# Shaping a nanobody against tubulin-specific chaperone A

A serine just before the end of the chain marks this site on Caenorhabditis tubulin-specific chaperone A. It sits in a short tail that offers hydrogen bonds beside a partly hydrophobic helical surface.

Target sequence: MSTQADQLKALRIKTGTVQRLVKEVAYYEKQVVKEEQKAAQLAADATNEDEEYVAKKSKDIVKETANMVRDSQSRLQKAVADLRESIASGNYPEEAAEFVNAKTLVDSISA

Starting nanobody (VHH): QVQLVESGGGLVQPGGSLRLSCAASGFTISDNAMTWVRQAPGKGPEWIAVIHGDGTENRTDSTKGRFTISRDNAKNTLYLQMTSLKPEDTALYYCAKVQIFGKLIFIQYRGPGTQVTVSS

Computed backbone of the complex, before any changes:
Amino acid sequence: MSTQADQLKALRIKTGTVQRLVKEVAYYEKQVVKEEQKAAQLAADATNEDEEYVAKKSKDIVKETANMVRDSQSRLQKAVADLRESIASGNYPEEAAEFVNAKTLVDSISA
Amino acid sequence: QVQLVESGGGLVQPGGSLRLSCAASGFTISDNAMTWVRQAPGKGPEWIAVIHGDGTENRTDSTKGRFTISRDNAKNTLYLQMTSLKPEDTALYYCAKVQIFGKLIFIQYRGPGTQVTVSS
């Protein structure tokens, strides 16, 4: 099934997946804060029914983005678990860049 | 620029106590989640305790209540009070500023660490 080169490539891919998902979660968390601030401002400034409707819709956007935070956190958690399993179950050269990078990343994350 | 500088480590006899300090600059510790981590030779990092921005704490069971995380917001300093020290507590101790994603805690910045050696 796998050569050592194939196993190292898979480790590199899983490491990259975790790194990408960290950035994705961080992006959505920043968006939630930004959108919450905008929704609060729109609600405070509303003086008529049209402005109140816009404020209401801005809260729906916050909710949608918060769902993306939860979804991306779940995907990140699964990706970290998968990477840890690969590190634990595989036999890699100790000095291979793919292994060192994966180990360093996992070691920066709580159990 | 963010900096974390640990101090207070050293050689101590079993049963002894130490207080580690972590001086932070470039950010406000009370606005952030902070942690202590230790790493013994030949072992992976072991998370000890987290103090959140709101002051709530989470601790690992491995120290069995012998270690207490705290902070002094006026001095922007994090502490780890260690008591009843054992040889297995020998490690390099780091403080870190962390980012929390759901159940996962990621180190954003860490200090160089301070060595704690428990030996007779």

All structures and binding effects described here are computed, and none is measured. Residues are numbered sequentially along each chain, without an antibody numbering scheme.

The starting design is the first lead. In its CDR3 loop, Phe101, Leu104 and Phe106 rest on the target's helices, while Ile105 and Ile107 form backbone hydrogen bonds with target Ser110 and Ser108. Framework Trp47 also meets target Ser110. Every substitution is made in the nanobody and judged against the current lead.

## 1. Gly102 to Ala

What happens when CDR3 Gly102 gains the methyl group of Ala?

Prediction: Predicted binding is weaker. Gly102 only grazes target Gln73, yet the variant cannot be placed with confidence. The loop may need glycine's backbone freedom or small size.

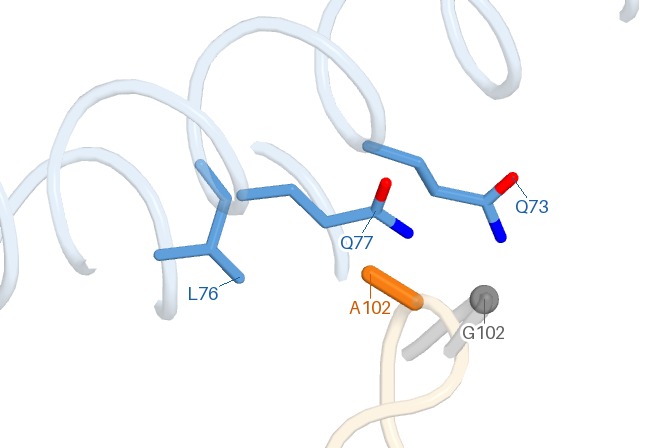
Gly102 to Ala near target Gln73, Leu76 and Gln77, with the old side chain gray, the new one orange and target residues blue. Here and below, any dashes link polar atoms that lie close in one sampled model; the text follows the consensus of the predictions, so the two can differ.

## 2. Phe106 to Tyr

How does Tyr compare with Phe106 in CDR3?

Prediction: The substitution is computed to be unfavorable. Phe106 lies against target Val22, Leu76 and Ile109, whereas the variant has no reliable pose. Tyrosine's hydroxyl would probably shed water without finding a partner among these nonpolar side chains.

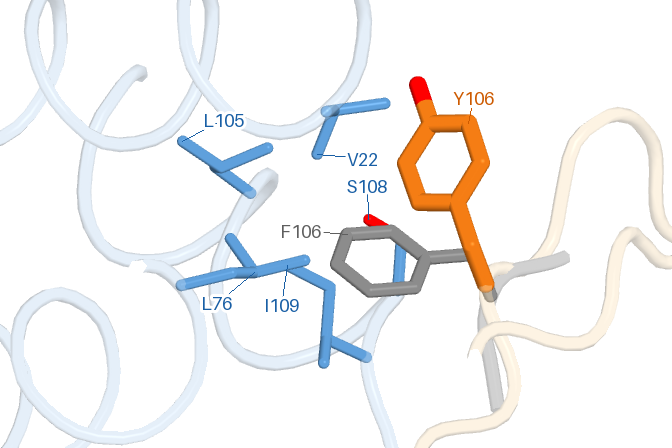
Phe106 to Tyr with target Val22, Leu76 and Ile109.

## 3. Gly102 to Leu

What does a hydrophobic Leu do in place of Gly102?

Prediction: The predicted effect is negative. Glycine's light touch on target Gln73 gives way to an uncertain placement. Leucine may crowd the interface or distort the loop.

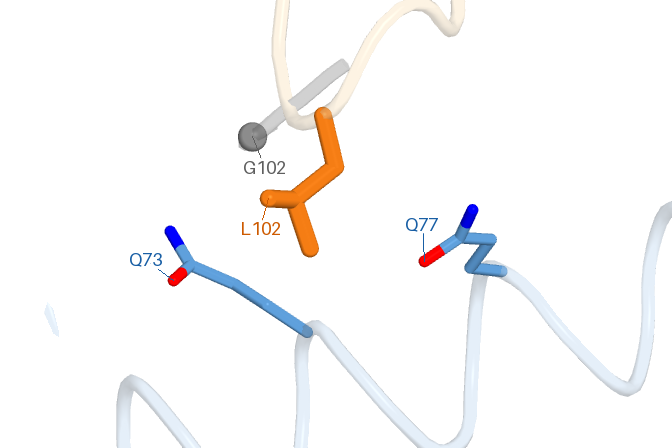
Gly102 to Leu beside target Gln73 and Gln77.

## 4. Phe101 to Val

What follows from shrinking CDR3 Phe101 to Val?

Prediction: The substitution is predicted to be tolerated, with about equal binding, and the current lead stays. Phe101 covers target Val22, Val25, Glu29 and Leu76. Valine keeps only Leu76, but reaches Gln73 and forms a backbone hydrogen bond to Gln77. Nearby, binder Phe106 gains target Val80 and binder Leu104 loses target Leu76. These gains and losses appear to cancel.

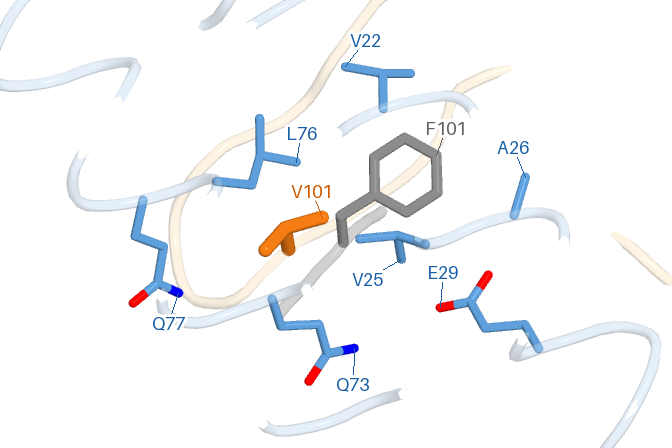
Phe101 to Val among target Val22, Val25, Glu29, Gln73, Leu76 and Gln77.

## 5. Leu104 to Val

How does the design respond when CDR3 Leu104 becomes Val?

Prediction: The change is predicted to be damaging. Leu104 spans target Leu76, Gln77, Val80 and Ile109, linking a helix to the tail. With valine, no convincing complex emerges, perhaps because it is too short to bridge the two.

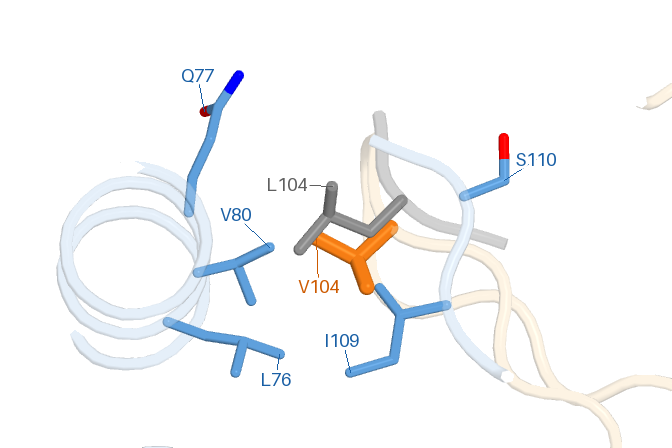
Leu104 to Val facing target Leu76, Gln77, Val80 and Ile109.

## 6. Lys103 to Asn

What comes of exchanging the charged CDR3 Lys103 for neutral Asn?

Prediction: Predicted binding is essentially unchanged, and the current lead keeps lysine. Both residues merely brush target Gln77 and Ser110, which suggests that the charge contributes little.

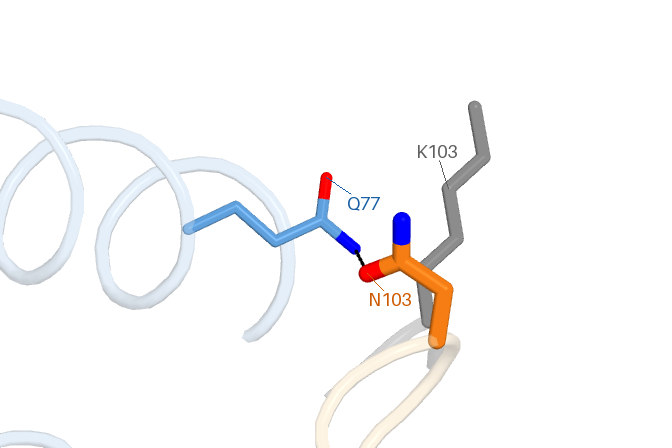
Lys103 to Asn near target Gln77.

## 7. Ile105 to Leu

What happens when CDR3 Ile105 becomes its isomer Leu?

Prediction: Predicted binding is stronger, and this variant becomes the current lead. Both residues lean on target Ser110 and hydrogen-bond to it through their backbone, so the contacts do not explain the gain. Moving the side chain's branch away from the backbone may ease the fit.

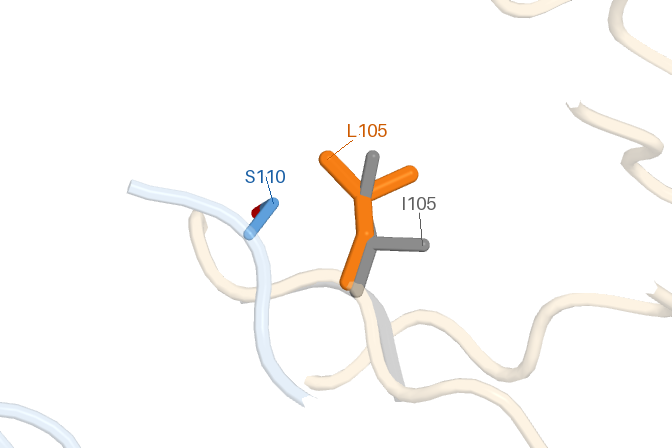
Ile105 to Leu beside target Ser110.

## 8. Phe101 to Leu

How does Leu fare in place of the aromatic Phe101?

Prediction: The substitution is predicted to be advantageous and joins Leu105 in the current lead. In the preceding lead, Phe101 contacts target Val22, Val25, Ala26, Glu29 and Leu76. Leucine keeps the nonpolar partners and drops Glu29. It plausibly matches the hydrophobic patch, reaching farther than valine without pressing a ring against a charged residue.

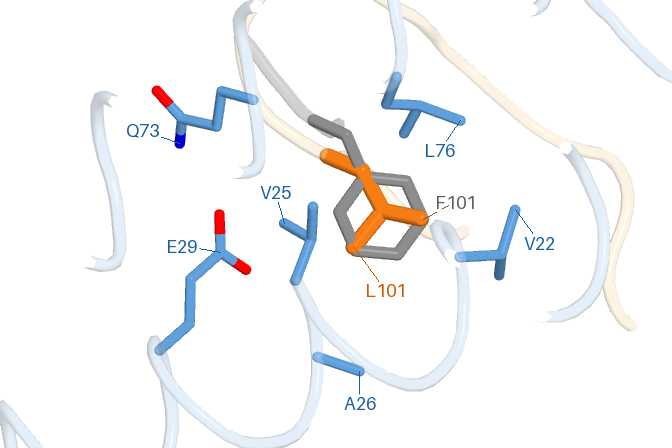
Phe101 to Leu among target Val22, Val25, Ala26, Glu29 and Leu76.

## 9. Ile107 to Ser

What is the effect of a small, polar Ser replacing CDR3 Ile107?

Prediction: Predicted binding is far weaker. Ile107 rests on target Ser108 and pairs with it backbone to backbone, while the variant finds no dependable position. Serine has the same backbone groups, so the loss probably reflects isoleucine's packing or its preference for an extended chain.

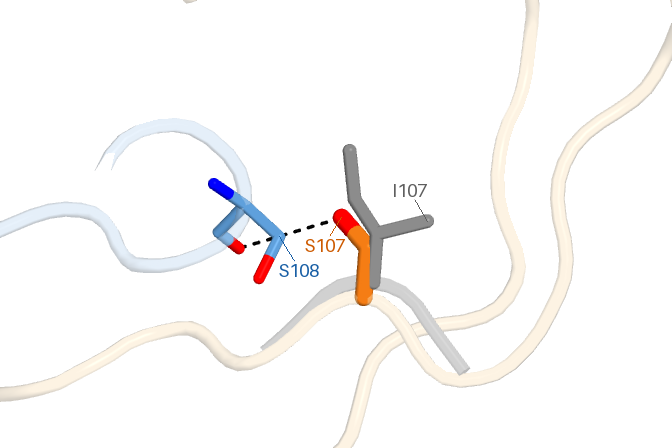
Ile107 to Ser next to target Ser108.

## 10. Leu104 to Gly

What results from changing Leu104 to Gly?

Prediction: The predicted effect is strongly negative. No side chain remains to meet target Leu76, Gln77, Val80 and Ile109, and the binding geometry becomes uncertain. Together with the valine result, this suggests that the site needs leucine's reach.

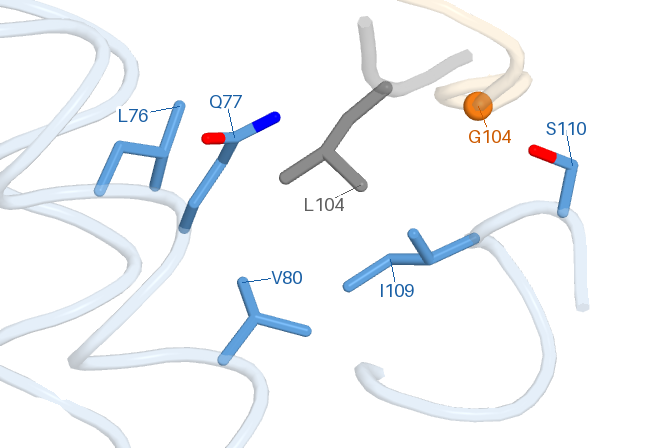
Leu104 to Gly, overlaid on the earlier design's pose, with target Leu76, Gln77, Val80 and Ile109.

## 11. Gly102 to Gln

How does a polar Gln behave in place of Gly102?

Prediction: It is computed to be highly unfavorable. In the current lead, Gly102 skims target Glu29 and Gln73. An amide could in principle bond to either, but the variant lacks a credible pose, so polarity seems not to offset the loss of glycine.

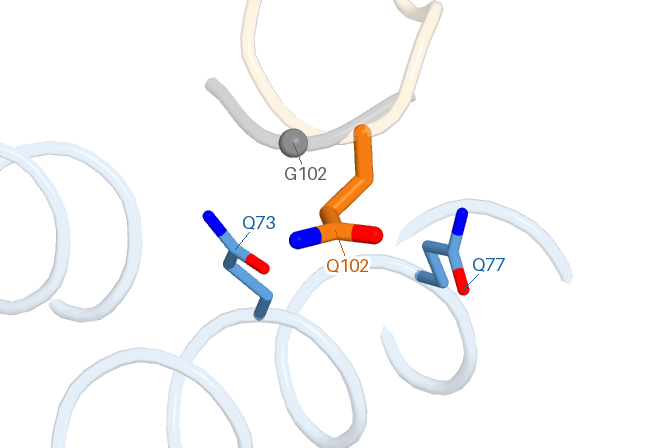
Gly102 to Gln, overlaid on the earlier design's pose, near target Gln73 and Gln77.

## 12. Gly102 to His

What happens when Gly102 takes on the ring of His?

Prediction: Predicted binding is much weaker. Glycine sits at the edge of target Glu29 and Gln73, but the histidine variant cannot be positioned reliably. The ring may be hard to accommodate without reshaping the loop.

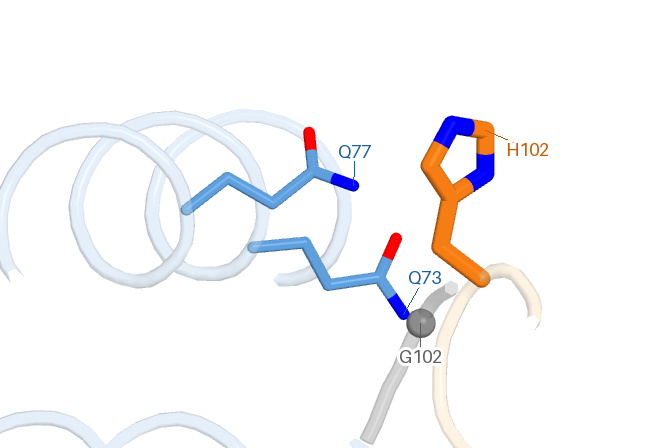
Gly102 to His, set on the earlier design's pose, beside target Gln73 and Gln77.

## 13. Ile100 to Pro

What does Pro do in place of CDR3 Ile100?

Prediction: The predicted effect is positive, and Pro100 enters the current lead alongside Leu101 and Leu105. Either residue makes only glancing contact with target Glu29, so contacts offer no explanation. Proline restricts the backbone and may hold the loop closer to its bound shape.

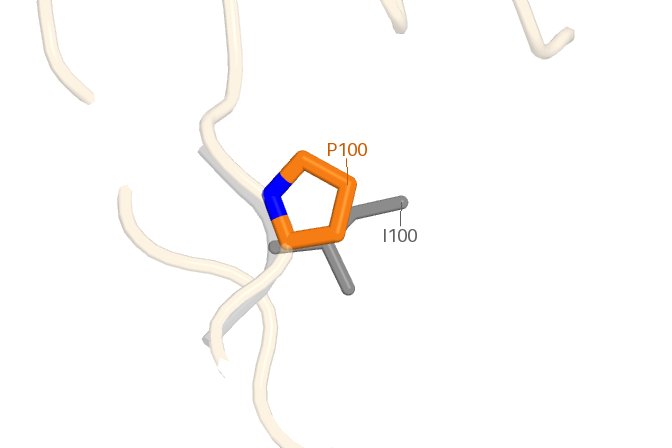
Close-up of Ile100 to Pro, with no target residue near enough to be drawn.

## 14. Ile107 to Ala

How does a small, nonpolar Ala compare with Ile107?

Prediction: The substitution is predicted to be severely damaging. Isoleucine's packing and backbone pairing with target Ser108 give way to a poorly defined complex. Since alanine and serine both fare badly, lost bulk or branching is a likelier cause than polarity.

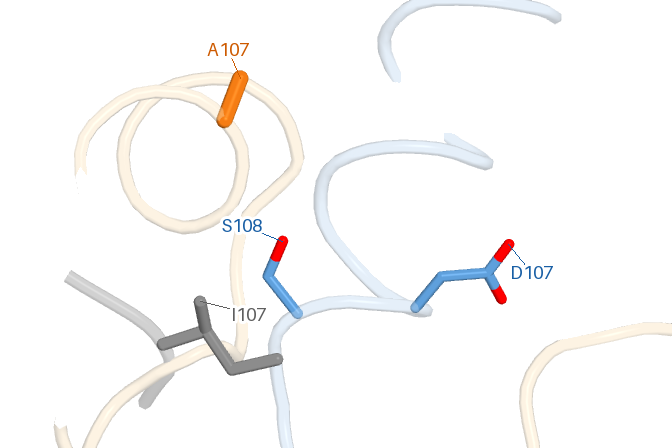
Ile107 to Ala, laid onto the earlier design's pose, with target Asp107 and Ser108.

## 15. Leu105 to Asn

What follows when binder Leu105 becomes the similarly sized Asn?

Prediction: The change is computed to be very unfavorable. Leucine lies against target Ser110 and bonds to it through the backbone, whereas the variant has no trustworthy placement. Both isoleucine and leucine support this pairing, perhaps because a nonpolar side chain shields it from water.

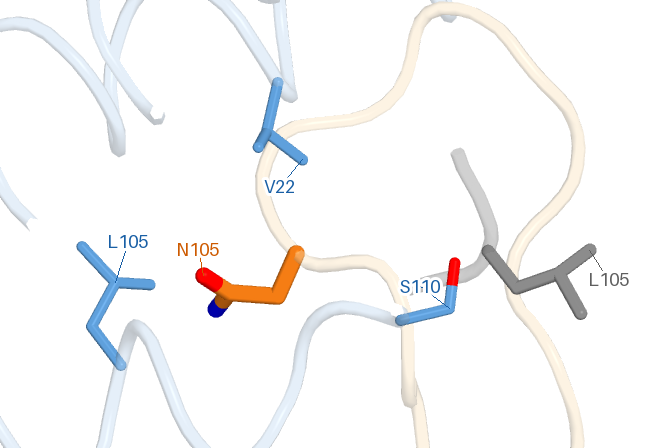
Binder Leu105 to Asn, laid onto the earlier design's pose, with the target's Val22, Leu105 and Ser110.

## 16. Gly102 to Met

What is the effect of a flexible Met replacing Gly102?

Prediction: Predicted binding is far weaker. Glycine's faint contacts with target Glu29 and Gln73 are replaced by an unresolved arrangement. Every replacement tried here, even alanine, is computed to be unfavorable, which points to a backbone shape or tight space suited to glycine.

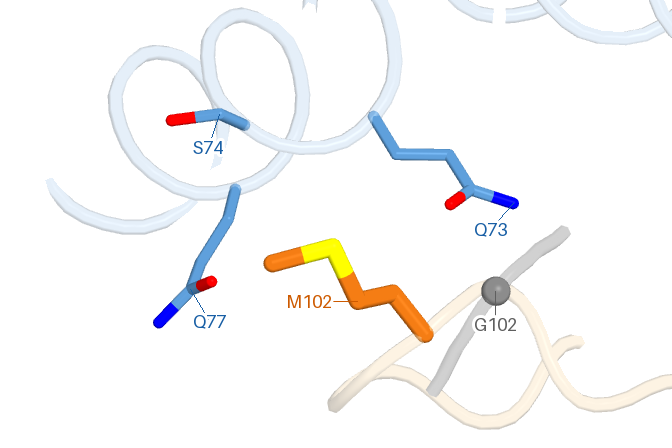
Gly102 to Met near target Gln73, Ser74 and Gln77.

## The resulting design and the target's preferences

The best design overall carries Ile100 to Pro, Phe101 to Leu and Ile105 to Leu. Its predicted binding is far stronger than the starting design's, although confidence in the modelled interface is moderate.

Final sequence: QVQLVESGGGLVQPGGSLRLSCAASGFTISDNAMTWVRQAPGKGPEWIAVIHGDGTENRTDSTKGRFTISRDNAKNTLYLQMTSLKPEDTALYYCAKVQPLGKLLFIQYRGPGTQVTVSS

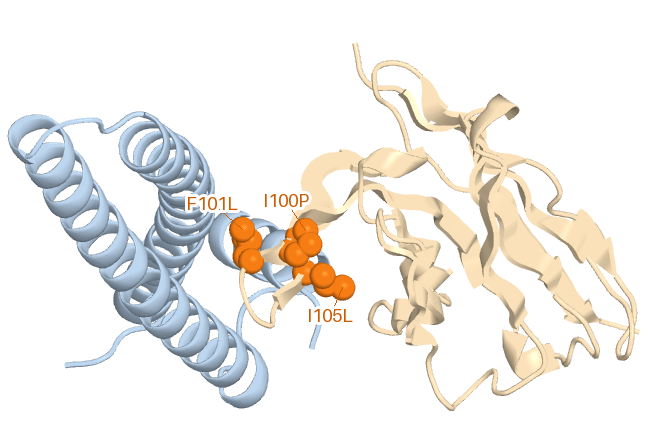
The whole final complex, with the target pale blue, the binder pale orange and side chains that differ from the start as orange spheres.

On the helical surface, the predictions favor well-fitted nonpolar side chains from CDR3. Binder Leu101 covers target Val22, Val25, Ala26 and Leu76. Binder Leu104 bridges target Leu76, Gln77, Val80 and Ile109, and binder Phe106 meets target Val22 and Ile109.

Near the target's end, they favor backbone pairing by bulky aliphatic residues: binder Leu105 with target Ser110, and binder Ile107 with target Ser108. The framework adds Pro45 against target Asp107 and Trp47 against target Ile109 and Ser110.

Within the binder loop, they favor Pro100 and Gly102, probably for shape, while position 103 accepts lysine or asparagine. They argue against a side chain at 102, a smaller residue at 104 or 107, a polar amide at 105 and a hydroxyl on the ring at 106.